The nanobody covered a mostly helical patch on a TfoX/Sxy family protein from the Terrabacteria group, where small and nonpolar side chains lay beside a pair of glutamates. Nothing was tested at the bench, and all structures and effects on binding were computed.

Target sequence: MAYDELLAKRVQKTLAACGLEFIERKMFGGIAFMLNGNMCCGIIQDELVLRVGRETAREMIQDDHIRTMDFTGRPMHGFVMVEAEALMNNNSLFEWLEPAISFASSLPPK

Starting nanobody, numbered sequentially along the chain: DVQLQESGGGLVQAGGSLRLSCAASGSDINIALWGWWRQAPGKEREFVARISKRGTILLADSVKGRFTISIDSAENTLALQMNRLKPEDTAVYYCFAIAEGDYWGQGTQVTVSS

Predicted complex (target, then binder):
Amino acid sequence: MAYDELLAKRVQKTLAACGLEFIERKMFGGIAFMLNGNMCCGIIQDELVLRVGRETAREMIQDDHIRTMDFTGRPMHGFVMVEAEALMNNNSLFEWLEPAISFASSLPPK
Amino acid sequence: DVQLQESGGGLVQAGGSLRLSCAASGSDINIALWGWWRQAPGKEREFVARISKRGTILLADSVKGRFTISIDSAENTLALQMNRLKPEDTAVYYCFAIAEGDYWGQGTQVTVSS
């Protein structure tokens, strides 16, 4: 089990710069970032996990570098995985995280 | 690289208003998130407001209803309209931006006298 620690530091810095309070938890063989008890995003190996909700996920998987998250052979609806190659493009990390931040912020606290 | 320059700070009486501006300069500017943080003497820097390139806004609870944040993408400028200022708003206000990296301005002093 491993996750890219440099990517994790980038996510941490980005969430902090957004004025967000978050908790890190080990989940899915990687690390998850929780906003008010709801998973927002995470990292498995070198890929970024985003919880964006079903409608947004269906739109995002139109990109060849983004796929539906699958855990133990079952799809996790509303979650997407972003390949490391896409994270090296011109988009800032915030632009990748923004839909997940929005979705998590729309959920009741747990 | 991006360089941020704040302006508009100063001394104002309680109940007054100030408008802070932050201009971004540099090559290939592509700012995804703009924001303001402030630091009062002897305190940690605290979040004030942010606005994304897509227009999503968050304000700290302490300034909701009093402060308004906006961007002018054509001019690469960020603004903070501060109304009904209180002495506890006294701080150095820092512009920040997220682009290919994180960038901070040098800060501008806001002093609110009672």

In the starting model, the binder's W37, F47, R50 and F96 covered the target's A16–G19 stretch. Binder L33, S52 and I98 gathered around target F94, while A32 and K53 met target E95, and S52 and T56 met target E98. Every swap was made in the binder, and each trial was judged against the parent sequence, meaning the best design up to that point.

Trial 1 made N30G/L58V/D102N. N30 in CDR1 had no stable partner, L58 in CDR2 grazed target C18, and D102 in CDR3 grazed target K13. Predicted engagement of the target intensified, and the variant became the parent sequence. G30 and V58 made no lasting contact, N102 brushed target K13 and A17, and binder W37 gained a hydrogen bond to the A17 backbone. That bond may have helped, but this trial alone could not assign credit among the swaps.

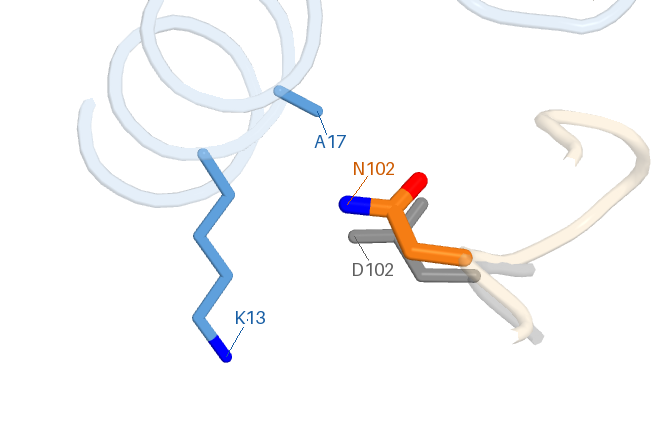
D102N beside target K13 and A17, with the old side chain in gray, the new one in orange and target residues in blue. These views use one predicted model apiece and draw its polar contacts as dashes; some don't hold up in repeat predictions, and the text doesn't count them.

Trial 2 made L33T/I98F. L33 in CDR1 rested against target F94, and I98 in CDR3 lightly touched target T14, A17, C18 and F94. The change was predicted to hurt binding badly, and the model could not place the variant reliably. Threonine may have offered F94 too little nonpolar surface, or phenylalanine may have crowded the space next to it.

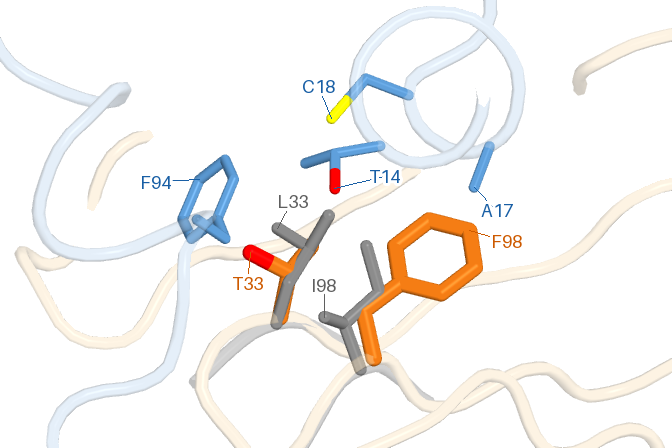
I98F/L33T laid onto the parent's pose, with target T14, A17, C18 and F94.

Trial 3 made A32G, at a CDR1 alanine that leaned on target E95. The swap weakened the modelled interaction. G32 only skimmed target S92, F94 and E95, although binder I98 settled against target T14. Glycine removes a methyl group and loosens the backbone, and either could have made the loop fit less well.

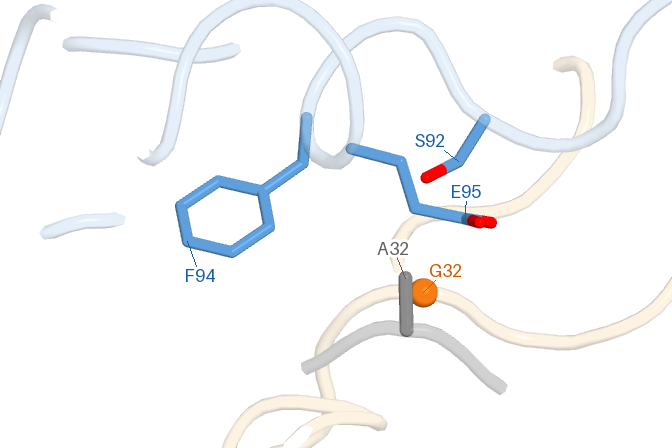
A32G with target S92, F94 and E95.

Trial 4 made F96N, at a CDR3 ring that lay against target A17. The complex was predicted to be far looser than with the parent sequence, and no dependable binding arrangement emerged. A small polar amide was probably a poor substitute for a broad hydrophobic face over the alanine's methyl group.

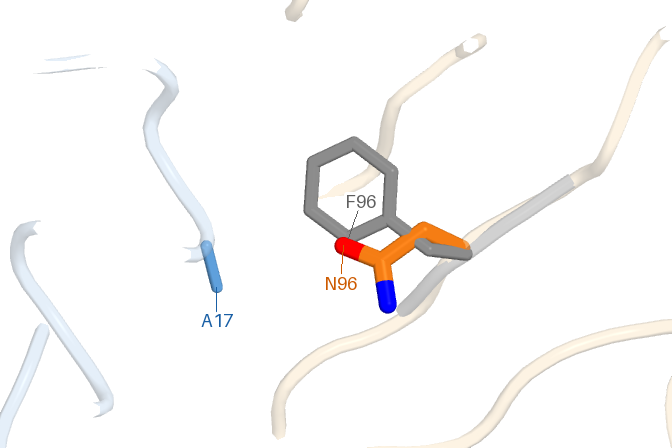
F96N superimposed on the parent's pose, near target A17.

Trial 5 made S52N. This CDR2 serine sat against target F94 and hydrogen-bonded to target E98. Computed engagement waned sharply. N52 kept the bond to E98 but lost the contact with F94, which suggested that the position needed a compact fit as well as a hydrogen-bond donor.

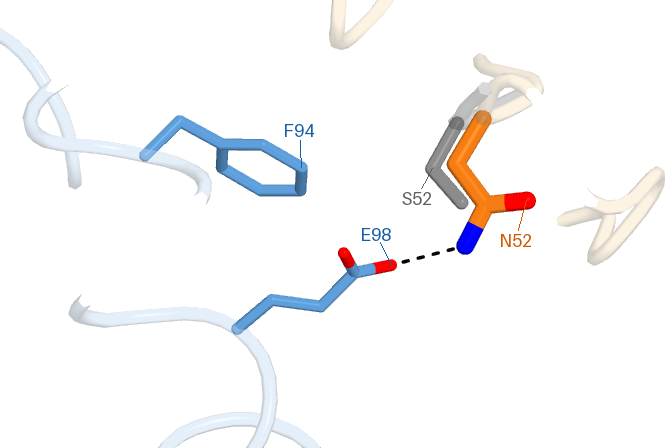
S52N with target F94 and E98.

Trial 6 made F96M/N102S in CDR3, where F96 covered target A17 and N102 brushed target K13 and A17. The change was expected to hurt binding. M96 still lay against A17, and S102 grazed only that residue. Flexible methionine may have filled the space less well than a flat ring, though the serine could have shared the blame.

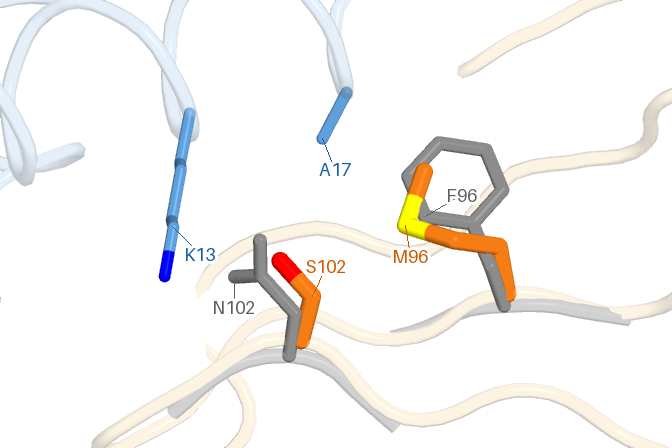
F96M/N102S with target K13 and A17.

Trial 7 made L33I/S52F/T56S. L33 and S52 both contacted target F94, S52 hydrogen-bonded to target E98, and T56 in CDR2 now only grazed E98. Together the swaps greatly weakened the predicted interaction, leaving the binder's placement uncertain. S52F was a plausible culprit, since it put a bulky ring with no donor in place of a small hydroxyl, but it was not tested alone.

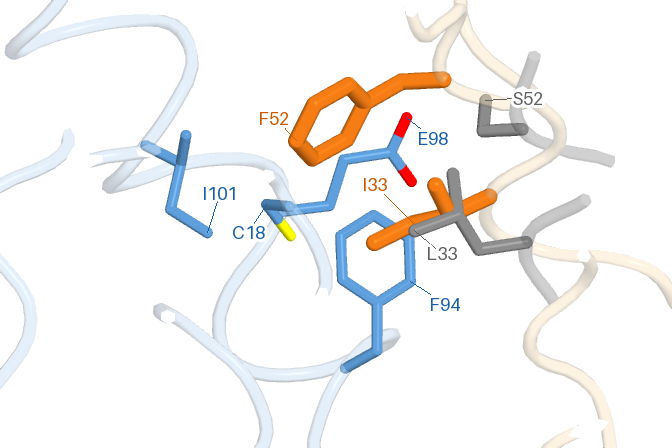
S52F/L33I with target C18, F94, E98 and I101.

Trial 8 made A32R/K53N/A99S. A32 rested on target E95, K53 in CDR2 formed a salt bridge with it, and A99 in CDR3 skimmed target S92. The modelled complex was likely much looser than the parent's, with no trustworthy geometry. Arginine might in principle have replaced the lost charge pairing, but it may have been too large for the alanine's place.

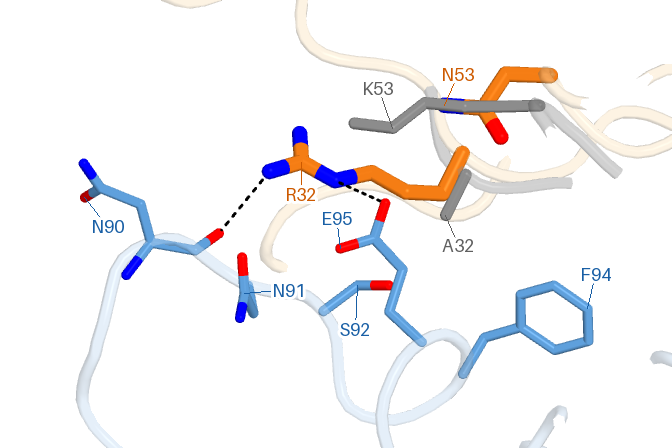
A32R/K53N with target N90, N91, S92, F94 and E95.

Trial 9 made L33I/T56I/A99L. L33 lay against target F94, while T56 and A99 lightly touched target E98 and S92, respectively. Predicted engagement fell steeply, and the variant found no convincing position on the target. Isoleucine branches closer to the backbone than leucine and may have fitted F94 poorly, while the other swaps put greasy groups beside polar residues.

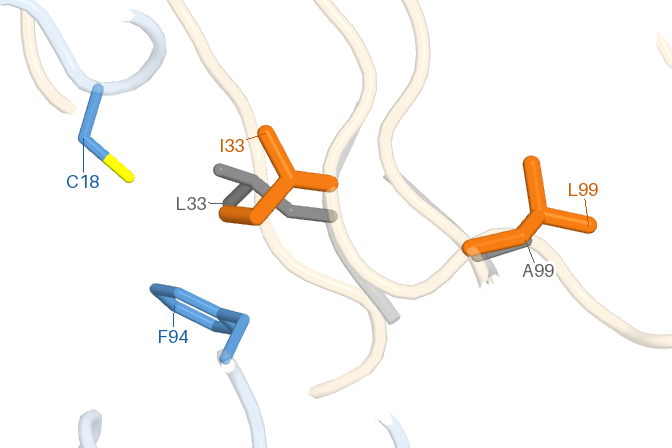
L33I/A99L with target C18 and F94.

Trial 10 made A32I/R50F/F96V. A32 contacted target E95 and F96 contacted target A17. R50 in CDR2 lay along target C18 and hydrogen-bonded to its backbone. The change was computed to hurt binding severely, and the docking became unreliable. Phenylalanine could not supply arginine's hydrogen bond, valine offered less cover than the ring, and isoleucine added bulk, so several causes were possible.

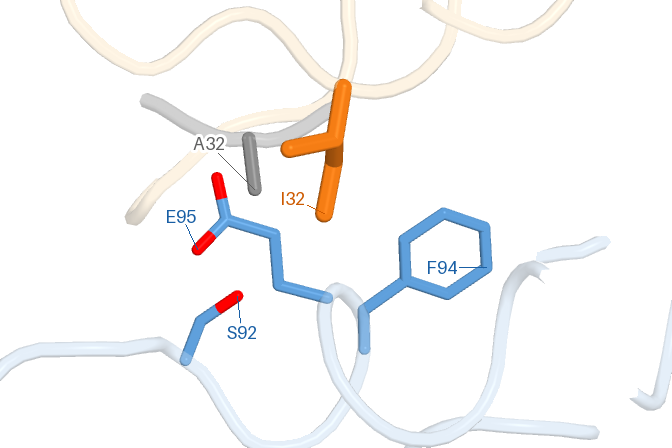
A32I with target S92, F94 and E95.

Trial 11 made L33Y/R50D/T56V, at residues that respectively contacted target F94, bonded to the backbone of target C18 and grazed target E98. These swaps markedly weakened the expected interaction, and no credible complex was modelled. Aspartate, short and negative, could not donate to a backbone carbonyl as arginine can, and tyrosine may have been too big beside F94.

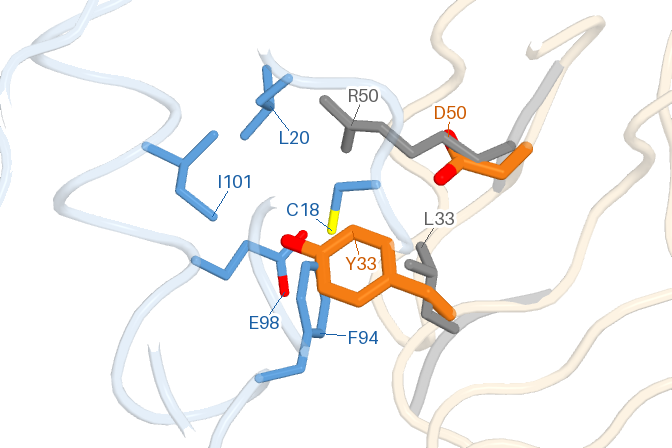
L33Y/R50D overlaid on the parent's pose, with target C18, L20, F94, E98 and I101.

Trial 12 made R50Q/K53H/I98Q. R50 held the backbone of target C18, K53 paired with target E95, and I98 brushed target T14, A17, C18 and F94. The complex was predicted to be far looser, and its arrangement was left unresolved. Shortening both basic side chains and placing an amide in a largely nonpolar spot could each have contributed.

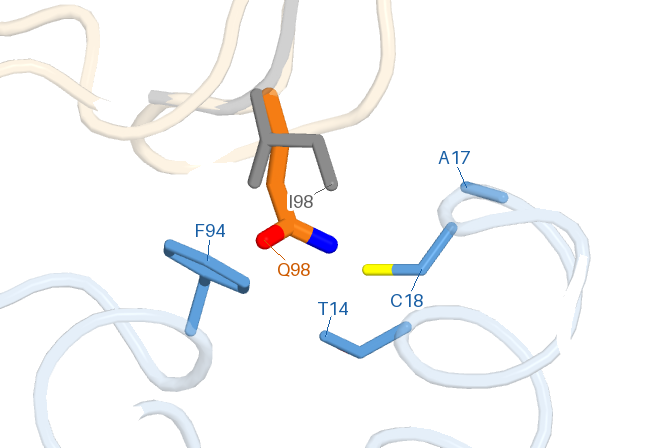
I98Q set onto the parent's pose, with target T14, A17, C18 and F94.

Trial 13 made R50V alone, at the arginine that both lay along target C18 and bonded to its backbone. Modelled engagement dropped sharply. V50 still touched C18, but the hydrogen bond was gone, and binder W37 lost contact with target G19. Nonpolar contact was apparently not enough without arginine's reach and donor groups.

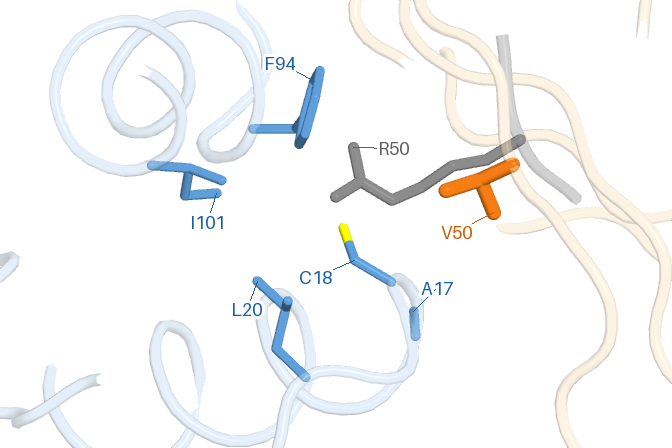
R50V with target A17, C18, L20, F94 and I101.

Trial 14 made G30N/N102D, restoring the starting residues. G30 had no stable partner, and N102 skimmed target K13 and A17. The change was predicted to help binding, and the variant became the parent sequence. Neither restored residue made a steady contact, though binder I98 now pressed against target F94, so the contacts did little to explain the gain. Only L58V now differed from the start, which pointed to it as the useful part of trial 1.

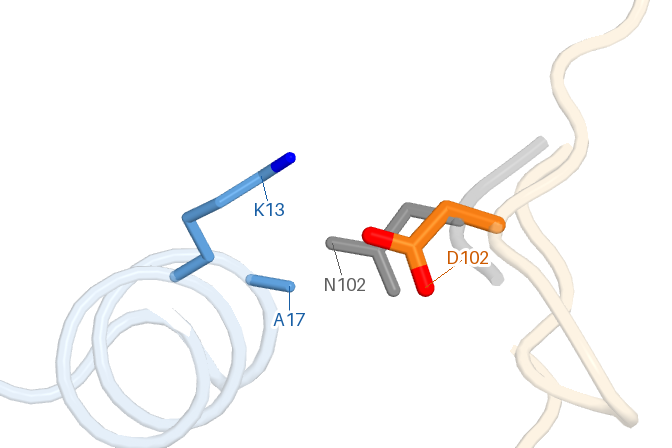
N102D with target K13 and A17.

Trial 15 made G101E, at a CDR3 glycine with no lasting target contact. The swap strengthened the computed interaction and was carried into the parent sequence. E101 itself only grazed target N90. Elsewhere, binder N30 gained a backbone hydrogen bond to target N91 and A32 settled against target N91 and F94, while K53 lost its salt bridge to target E95. Replacing the flexible glycine may have steadied CDR3 and shifted the binder toward these asparagines.

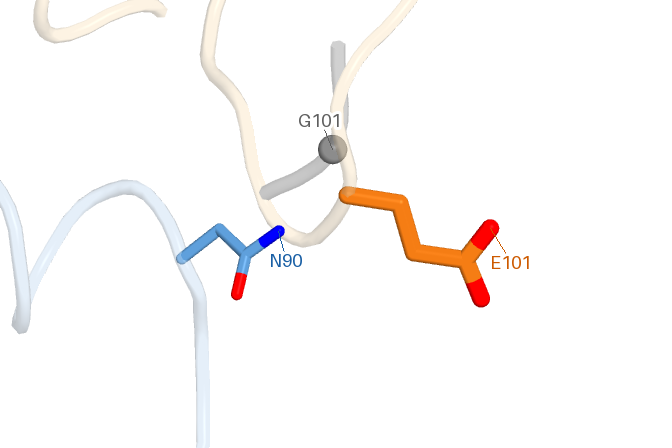
G101E beside target N90.

Trial 16 made S52E/F96I/E100K. S52 contacted target F94 and bonded to target E98, and F96 covered target A17. E100 in CDR3 lay against target N89 and shared a backbone-to-backbone hydrogen bond with target N90. The complex was likely far looser than the parent's, according to the model. E52 still touched F94 but brought a negative charge close to E98, and I96 stayed on A17. K100 bonded to the N89 backbone and merely rested on N90. Binder N30 and A32 lost their hold on target N91, and T56 lost a bond to E98. Charge repulsion was a likely cause, though it was not isolated.

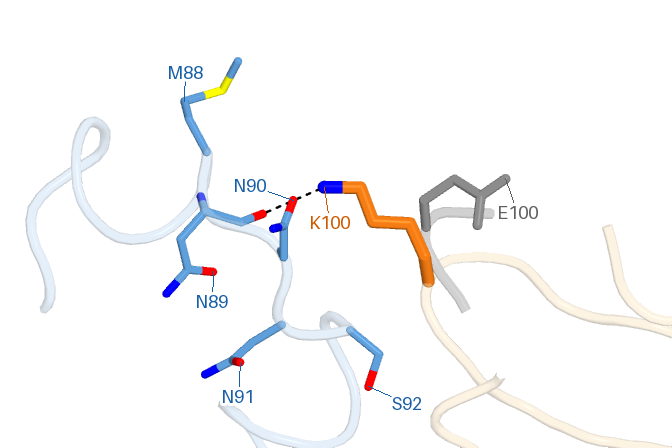
E100K with target M88, N89, N90, N91 and S92.

Trial 17 made R50L, at the arginine anchored on target C18 and its backbone. Predicted engagement waned drastically, and the binder could not be positioned with any certainty. Leucine is longer than valine but equally unable to donate a side-chain hydrogen bond, which supported the reading of trial 13.

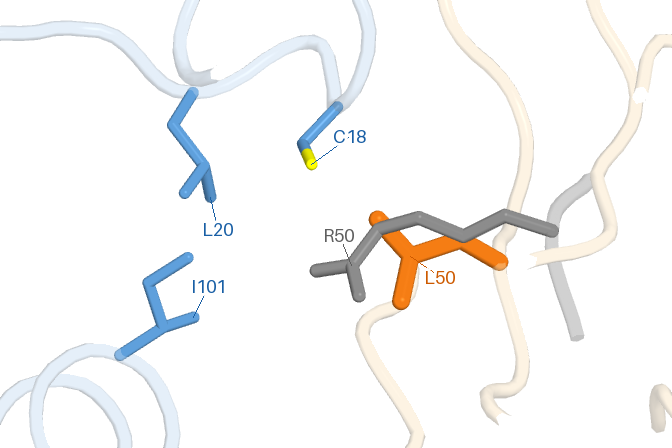
R50L with target C18, L20 and I101.

Trial 18 made N30F/A99L/D102S. N30 and A99 made backbone hydrogen bonds with target N91, and D102 now hydrogen-bonded to target N90. The change was expected to hurt binding heavily. F30, L99 and S102 only brushed target E95, S92 and A17, respectively. The binder also lost the contacts of A32 with N91, T56 with E98 and I98 with N90. The bulkier side chains may have displaced the loops, since even backbone bonds depend on neighboring groups fitting.

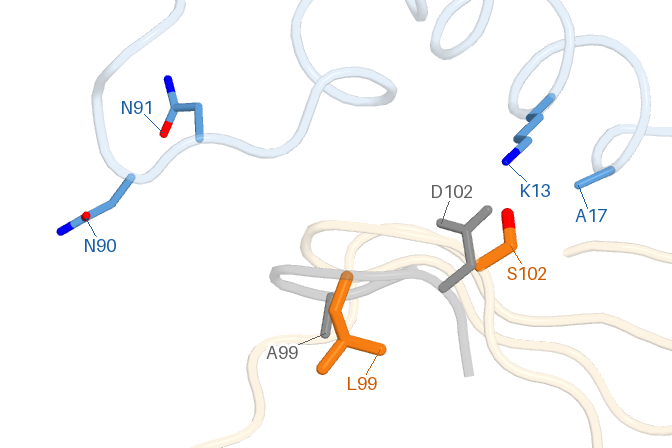
A99L/D102S with target K13, A17, N90 and N91.

The best design overall was the L58V/G101E variant from trial 15. It had a confidently modelled interface and was predicted to bind far better than the start.

Final sequence: DVQLQESGGGLVQAGGSLRLSCAASGSDINIALWGWWRQAPGKEREFVARISKRGTIVLADSVKGRFTISIDSAENTLALQMNRLKPEDTAVYYCFAIAEEDYWGQGTQVTVSS

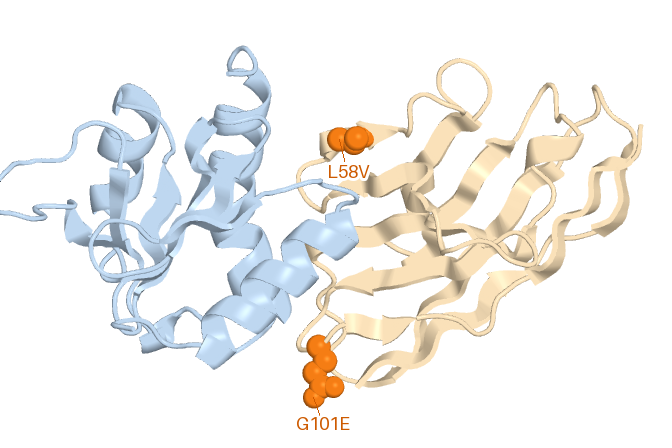
The whole final complex, with the target in pale blue, the binder in pale orange and side chains that differ from the start as orange spheres.

The predictions favored a binder that covered the target's A16–G19 stretch with aromatic side chains at W37, F47 and F96, and reached the C18 backbone with the long donor R50. Around target F94 they favored a close fit from A32, L33, S52 and I98, with the alanine's methyl preferred to glycine and the small serine to asparagine. Target E98 was met by the hydroxyls of binder S52 and T56 and by a salt bridge from R54, whereas the bridge from K53 to target E95 appeared dispensable. Target N89–N91 was held largely through backbone hydrogen bonds involving binder N30, A99 and E100, together with a bond from D102.

The clearest things to avoid, by these predictions, were a nonpolar residue at binder position 50, asparagine at 52 or 96, and glycine at 32. Negative charge beside target E98 and extra bulk near target F94 or N91 also looked unfavorable, although those appeared only in combined swaps. The favored changes, valine at 58 and glutamate at 101, lay at the edge of the interface and left its central side chains in place.